Mutating a minibinder against a DUF5069 domain-containing protein

Target, a DUF5069 domain-containing protein: MATDFRHGDFPRRGREALDGYLWLARVFDKARASRDGTIFDYIYPCPMDRGVFDRWGITSRMFDAALENARTDDEILAWLKARVPESRRDEANRWLLEEKIENLDRQDAEEGVVPA

Starting minibinder: SEKVERLERAFRRLYLRLRRRIENEEYAEAAGITVEEAAAEDGSGDDDPKPMSPEEYREAMRALLRKIIAELEA

Predicted complex (target, then binder):
Amino acid sequence: MATDFRHGDFPRRGREALDGYLWLARVFDKARASRDGTIFDYIYPCPMDRGVFDRWGITSRMFDAALENARTDDEILAWLKARVPESRRDEANRWLLEEKIENLDRQDAEEGVVPA
Amino acid sequence: SEKVERLERAFRRLYLRLRRRIENEEYAEAAGITVEEAAAEDGSGDDDPKPMSPEEYREAMRALLRKIIAELEA
Repeated sequence: MATDFRHGDFPRRGREALDGYLWLARVFDKARASRDGTIFDYIYPCPMDRGVFDRWGITSRMFDAALENARTDDEILAWLKARVPESRRDEANRWLLEEKIENLDRQDAEEGVVPA
Repeated sequence: SEKVERLERAFRRLYLRLRRRIENEEYAEAAGITVEEAAAEDGSGDDDPKPMSPEEYREAMRALLRKIIAELEA
């Protein structure tokens, strides 16, 4: 998992799920990269990060504070699950897949297969 | 090599972002709005890309080309 985007690595895809949470892997990679000064041309928190946080019912400040003690996927997932009921997880997932599907596709195209 | 391939992917991503930035600037000028408003209108400003100017994208692309050249010469 990359947290240094200056040299050709990307954050994990928005569609990647950590225990059913879409976007968590991506925002965790970006938040750590932001903290480390290696985020390059990504934004944290970007408007989609904010949209997901709002639906989860947390703030980017809360997420940043969690990174003081959460270094692994399991750790940040445990932190999030303690605060976010499944209905809010499902709401954020629905928003991403229904309202932001074009954004997810564009991100994948930019970060995935490069035409020959 | 894997290192060159990774740098090539980064270069292509910056090129695609540069293109979109230019398209948004052209639309913004024609529509009489800011480039940020143009990006927000079609959702492209909601994505992860840092708001970089075309010149900033070009400089980043030049830096990646220098790294690619150095890697090929090593």

Every structure and every effect on binding described here was computed, not measured.

1. Arg13→Met replaced an arginine in the binder's first helix that lay against target Phe10, Tyr42 and Glu110 and formed a salt bridge with Asp41. Predicted binding strength shrank, so the starting design remained the current lead. The variant could not be placed reliably on the target. Methionine is long but uncharged, which suggests that length alone did not satisfy this acidic, aromatic patch.

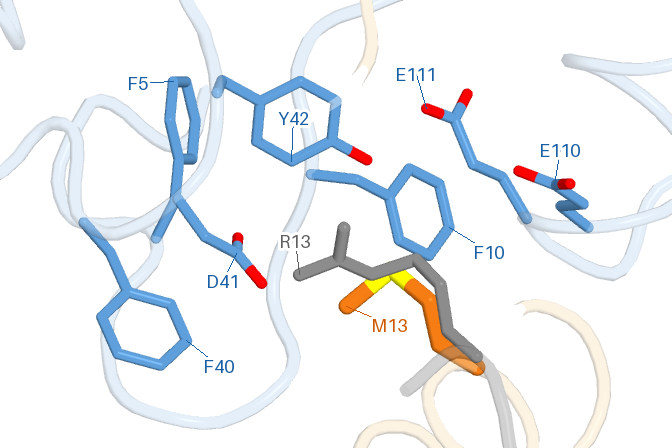
Binder Arg13→Met, old side chain gray and new one orange, with target Phe5, Phe10, Phe40, Asp41, Tyr42, Glu110 and Glu111 in blue. Dashes in these pictures mark polar contacts in a single prediction; some don't hold up in repeat predictions, and the text doesn't count them.

2. Leu16→Val/Asp47→Asn changed a first-helix leucine that grazed target Glu110 and a loop aspartate that hydrogen-bonded to target Asn103 and paired with Arg106. This was probably a worse binder, by the prediction, and its pose was uncertain. Losing the charge facing target Arg106 is a plausible cause, but the two mutations were not separated.

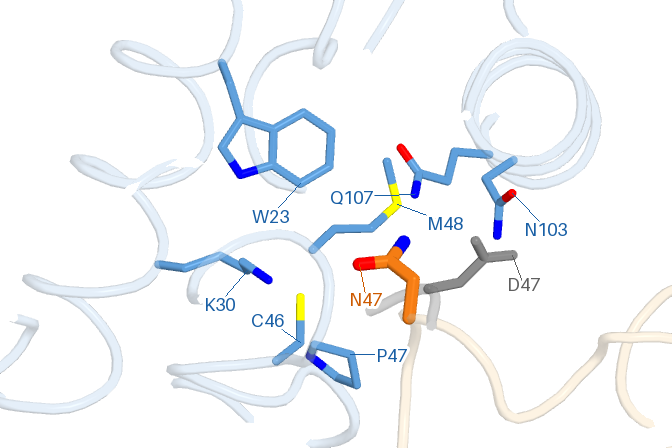
Binder Asp47→Asn with target Trp23, Lys30, Cys46, Pro47, Met48, Asn103 and Gln107.

3. Gly43→Ser/Lys67→Arg altered a loop glycine whose backbone hydrogen-bonded to target Asn103 and Arg106, and a third-helix lysine that brushed target Arg6 and His7. As modelled, the variant bound about as tightly as the current lead, and it was not kept. Arg67 hydrogen-bonded to target His7, while Ser43 held no stable contact and binder Asp48 lost its salt bridges to target Arg26 and Lys30. Gains and losses may have cancelled.

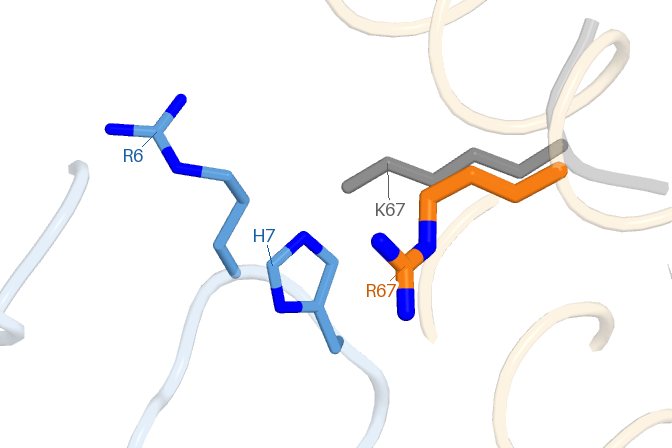
Binder Lys67→Arg with target Arg6 and His7.

4. Arg17→Tyr removed a first-helix arginine that bridged target Asp41 and Glu110 and hydrogen-bonded to the Asp41 backbone. In the prediction, this binder underperformed the current lead by a wide margin. No dependable pose emerged, but a neutral aromatic ring presumably could not stand in for a flexible cation between two carboxylates.

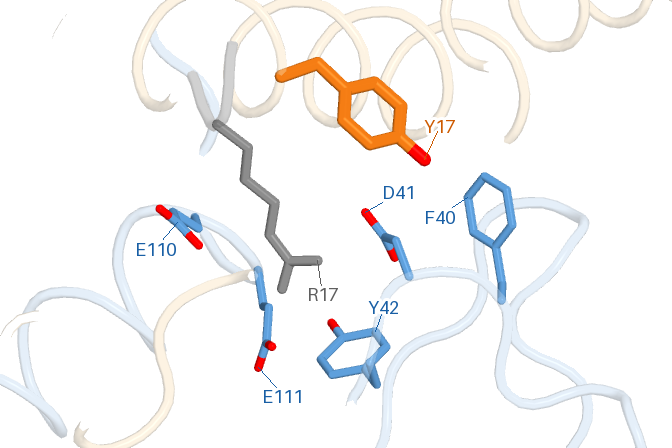
Binder Arg17→Tyr, laid onto the earlier pose, with target Phe40, Asp41, Tyr42, Glu110 and Glu111.

5. Asp42→His changed a second-helix residue that only skimmed target Arg106. With histidine in place, computed binding stayed about level, and the current lead was retained. His42 made no lasting contact, although binder Arg13 gained a hydrogen bond to the target's Phe5 backbone. The position seemed too peripheral for its charge to matter much.

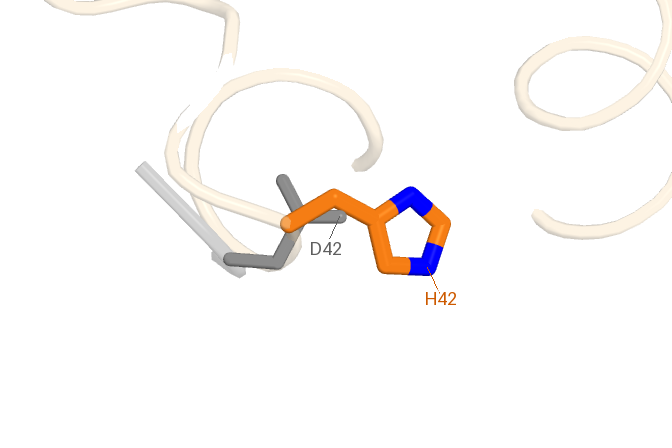
Binder Asp42→His, the old binder laid onto the new pose, with no target residue close enough to draw.

6. Arg13→Leu/Asp46→Lys replaced the arginine paired with target Asp41 and a loop aspartate that paired with target Lys100, rested on Pro47 and shared a backbone hydrogen bond with Met48. The predicted effect on binding was a large reduction, with no trustworthy pose. Either mutation could be responsible: leucine cannot form a salt bridge, and lysine would face another positive charge.

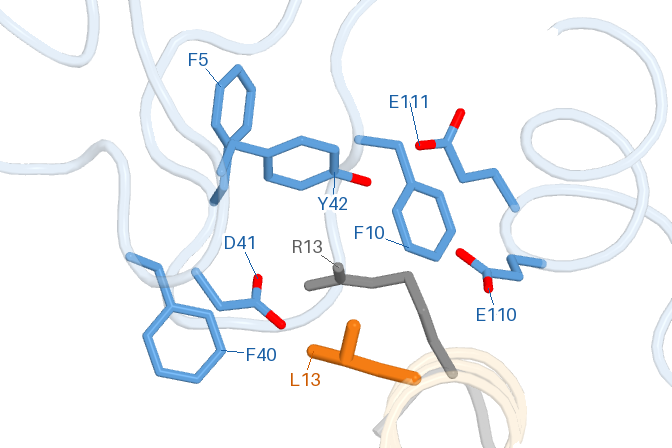
Binder Arg13→Leu, laid onto the earlier pose, with target Phe5, Phe10, Phe40, Asp41, Tyr42, Glu110 and Glu111.

7. Arg6→Ile/Asp46→Pro changed a first-helix arginine that lightly touched target His7, Gly8 and Asp9, along with the aspartate paired with target Lys100. Expected binding weakened, and the binder's placement was unresolved. Both variants lacking Asp46 thus fared worse, consistent with a useful charge there, though each carried a second mutation. Proline may also have strained the loop.

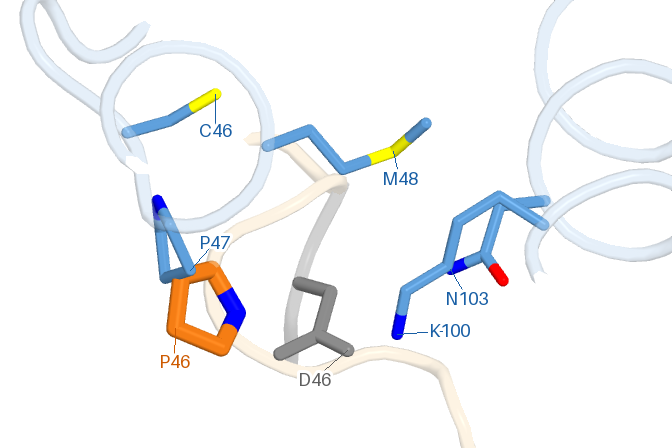
Binder Asp46→Pro, laid onto the earlier pose, with target Cys46, Pro47, Met48, Lys100 and Asn103.

8. Pro49→Arg/Tyr57→Asn replaced a loop proline that grazed target Asp41 and Ile43, and a third-helix tyrosine without stable target contacts. The computed change was probably neutral and was not carried forward. Arg49 paired with target Asp41 and lay against Tyr42, but binder Arg13 and Arg17 lost their salt bridges to target Asp41 and Glu110, respectively. The new arginine may simply have competed for an occupied acidic patch.

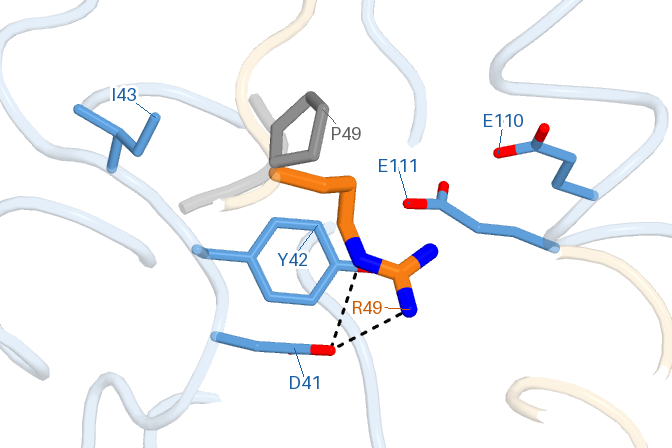
Binder Pro49→Arg with target Asp41, Tyr42, Ile43, Glu110 and Glu111.

9. Leu16→His/Asp48→Met changed the leucine beside target Glu110 and a loop aspartate that bridged target Arg26 and Lys30, touched Tyr42 and shared a backbone hydrogen bond with Ile43. The variant was predicted to bind less tightly than the current lead and gave no reliable pose. Methionine probably suited the two basic residues poorly, although His16 may share the blame.

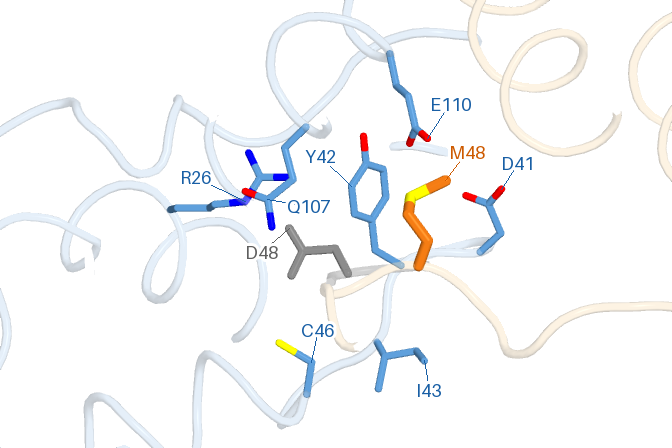
Binder Asp48→Met with target Arg26, Asp41, Tyr42, Ile43, Cys46, Gln107 and Glu110.

10. Arg66→Glu/Glu73→Ala altered two third-helix residues, neither in steady contact with the target. This binder far outperformed the current lead in the prediction and took its place. The new residues made no steady contacts either, though binder Leu7 now rested on target His7, and binder Arg9 on target Phe10. An indirect effect on the fold or its seating is possible, but the contacts do not explain so large a gain, and neither mutation can be credited alone.

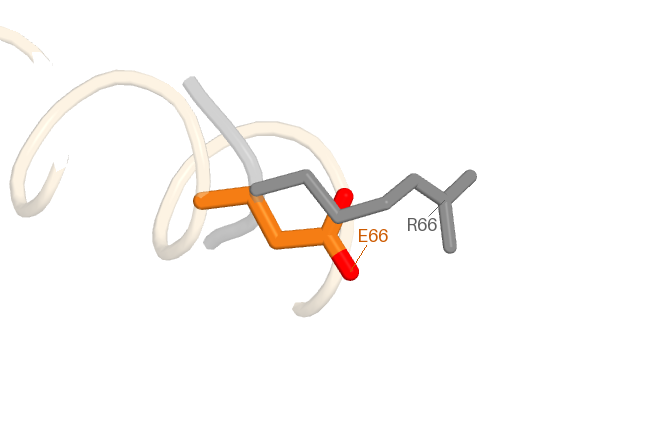
Binder Arg66→Glu, with no target residue close enough to draw.

11. Leu16→Asn replaced a leucine that, in the new lead, packed against target Glu110. With asparagine in place, predicted binding fell sharply. Asn16 only brushed target Ala109 and Glu110, and in the binder's loop Asp47 and Pro49 lost their packing against target Arg106 and Tyr42. A shorter, polar side chain less suited to helices probably gave poorer support. The Leu16 mutations in variants 2 and 9 may therefore have mattered too.

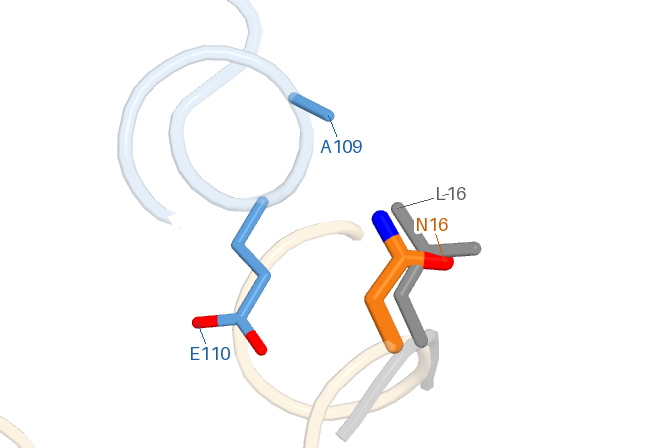
Binder Leu16→Asn with target Ala109 and Glu110.

12. Arg6→Tyr/Arg17→Asn removed two first-helix arginines: Arg6 now touched target Gly8 and paired with Asp9, while Arg17 paired with target Glu110. Judged against the current lead, the computed effect was a steep reduction in binding, and no convincing pose was found. As in variant 4, losing positive charge opposite target carboxylates is the likely reason, though each mutation's share is unknown.

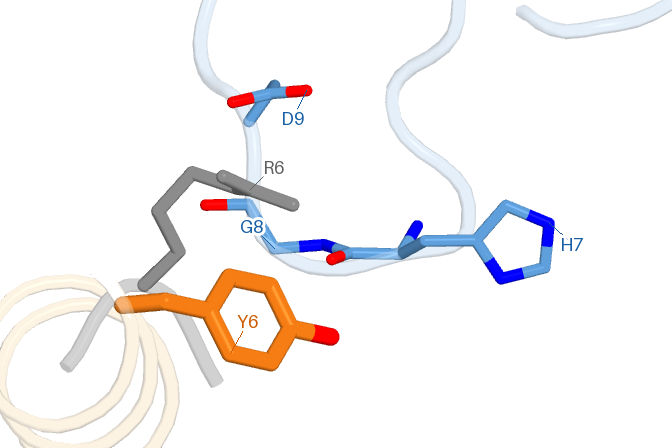
Binder Arg6→Tyr, laid onto the earlier pose, with target His7, Gly8 and Asp9.

13. Pro49→Ala changed the loop proline, which by now lay against target Tyr42. Predicted binding strength grew, and this variant, retaining Glu66 and Ala73, became the current lead. Ala49 only skimmed target Asp41 and Ile43. Binder Arg13, however, traded its packing against target Phe10 for hydrogen bonds to Tyr42 and the backbones of Phe5 and Asp9. A small residue may have let the helix settle differently; removing proline was apparently not enough in variant 8, which had a bulky arginine here.

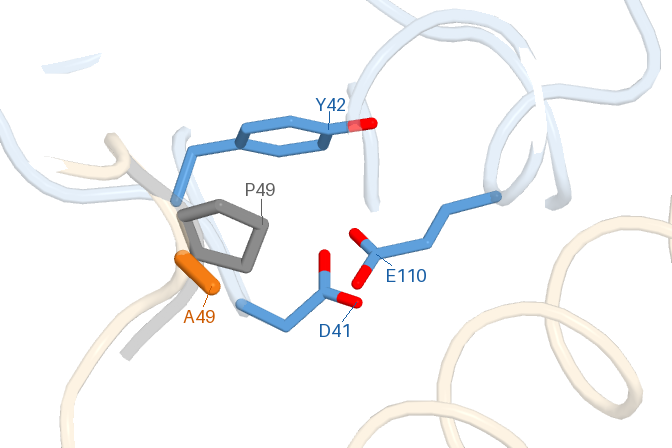
Binder Pro49→Ala with target Asp41, Tyr42 and Glu110.

14. Leu7→Ile/Asp47→His changed a first-helix leucine grazing target His7 and the loop aspartate that engaged target Asn103 and Arg106. The prediction pointed to a much worse binder. Ile7 had no stable contact, and His47 leaned on target Arg106 without the salt bridge or the Asn103 hydrogen bond. Losing those polar links probably hurt, though a β-branched isoleucine in the helix could have contributed.

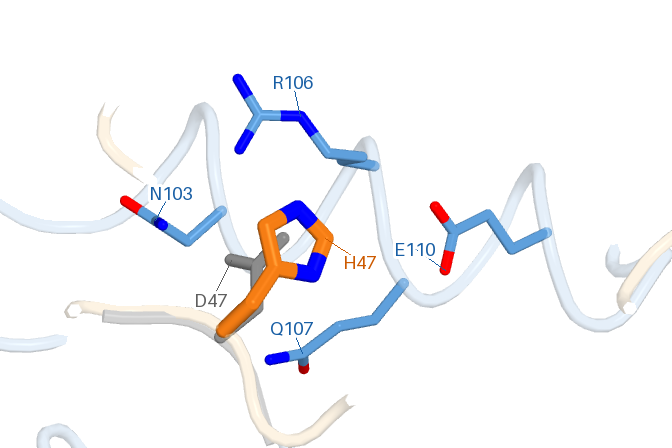
Binder Asp47→His with target Asn103, Arg106, Gln107 and Glu110.

15. Asp47→Gln changed only that aspartate, which sat near the like charge of target Glu110 while holding Asn103 and Arg106. Taken alone, the mutation was predicted to loosen binding. Gln47 lay against target Met48 and kept neither polar link. Together with the asparagine and histidine variants, this suggests that the short carboxylate was worth more than any repulsion from target Glu110 cost.

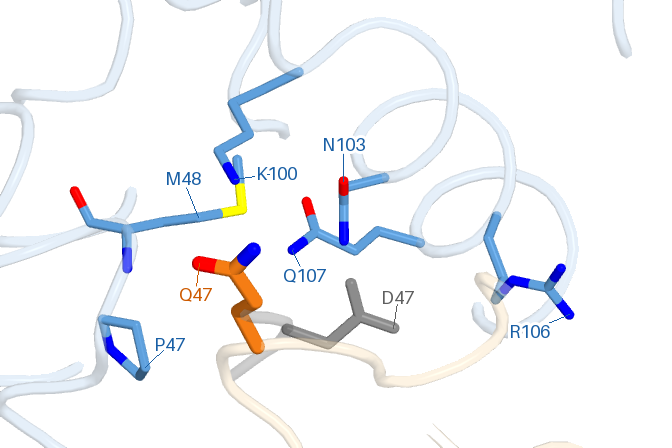
Binder Asp47→Gln with target Pro47, Met48, Lys100, Asn103, Arg106 and Gln107.

16. Arg13→Pro replaced the arginine that paired with target Asp41 and hydrogen-bonded to Tyr42 and the Phe5 and Asp9 backbones. As modelled, this binder fell far short of the current lead. Pro13 touched target Phe10 and Glu110 but made none of those bonds, and binder Leu14 lost its hold on target Phe40 and Asp41. Proline probably distorted the helix as well as removing the polar network.

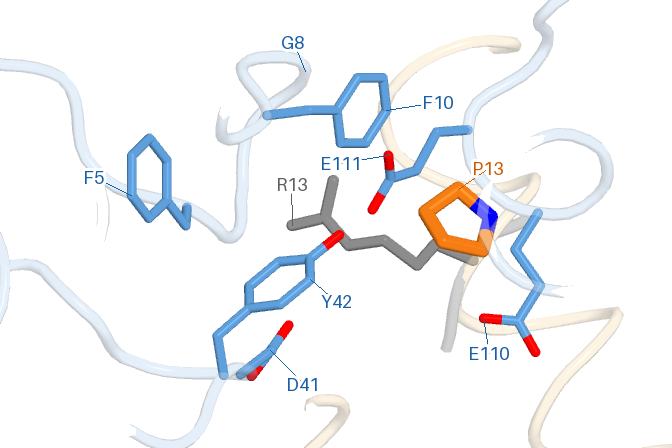
Binder Arg13→Pro with target Phe5, Gly8, Phe10, Asp41, Tyr42, Glu110 and Glu111.

The best design overall was variant 13, carrying Pro49→Ala/Arg66→Glu/Glu73→Ala. It was predicted to bind far better than the start, with a confidently modelled interface.

Final sequence: SEKVERLERAFRRLYLRLRRRIENEEYAEAAGITVEEAAAEDGSGDDDAKPMSPEEYREAMRALLEKIIAELAA

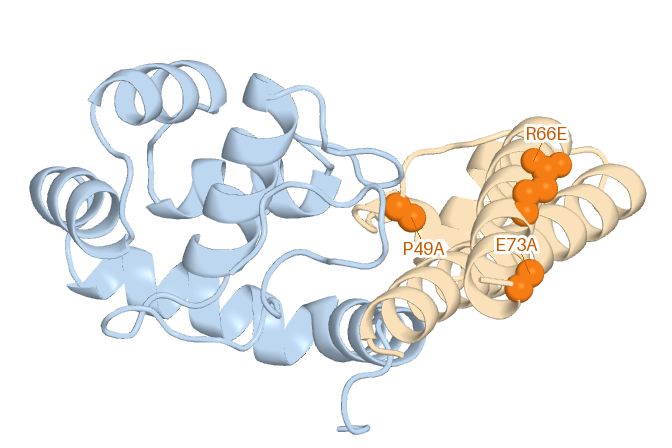
The final complex, target pale blue and binder pale orange, with side chains that differ from the start as orange spheres.

Against this target, the predictions favor a binder with two oppositely charged contact regions. On the first helix, they favor arginines at 13 and 17 facing target Asp41, Tyr42 and Glu110, with leucine at 16 packed against Glu110. Binder Arg6, Arg12, Leu14 and Arg20 add contacts, though none was tested alone. In the loop, they favor aspartates: Asp47 for target Asn103 and Arg106 and, on the weaker evidence of double mutants, Asp46 for target Lys100 and Asp48 for target Arg26 and Lys30. They also prefer alanine to proline at binder position 49, and favor the Glu66/Ala73 pair for reasons the contacts leave unclear. The changes to avoid are uncharged residues at 13 or 17, a short polar residue at 16, and neutralizing or reversing the loop's negative charges.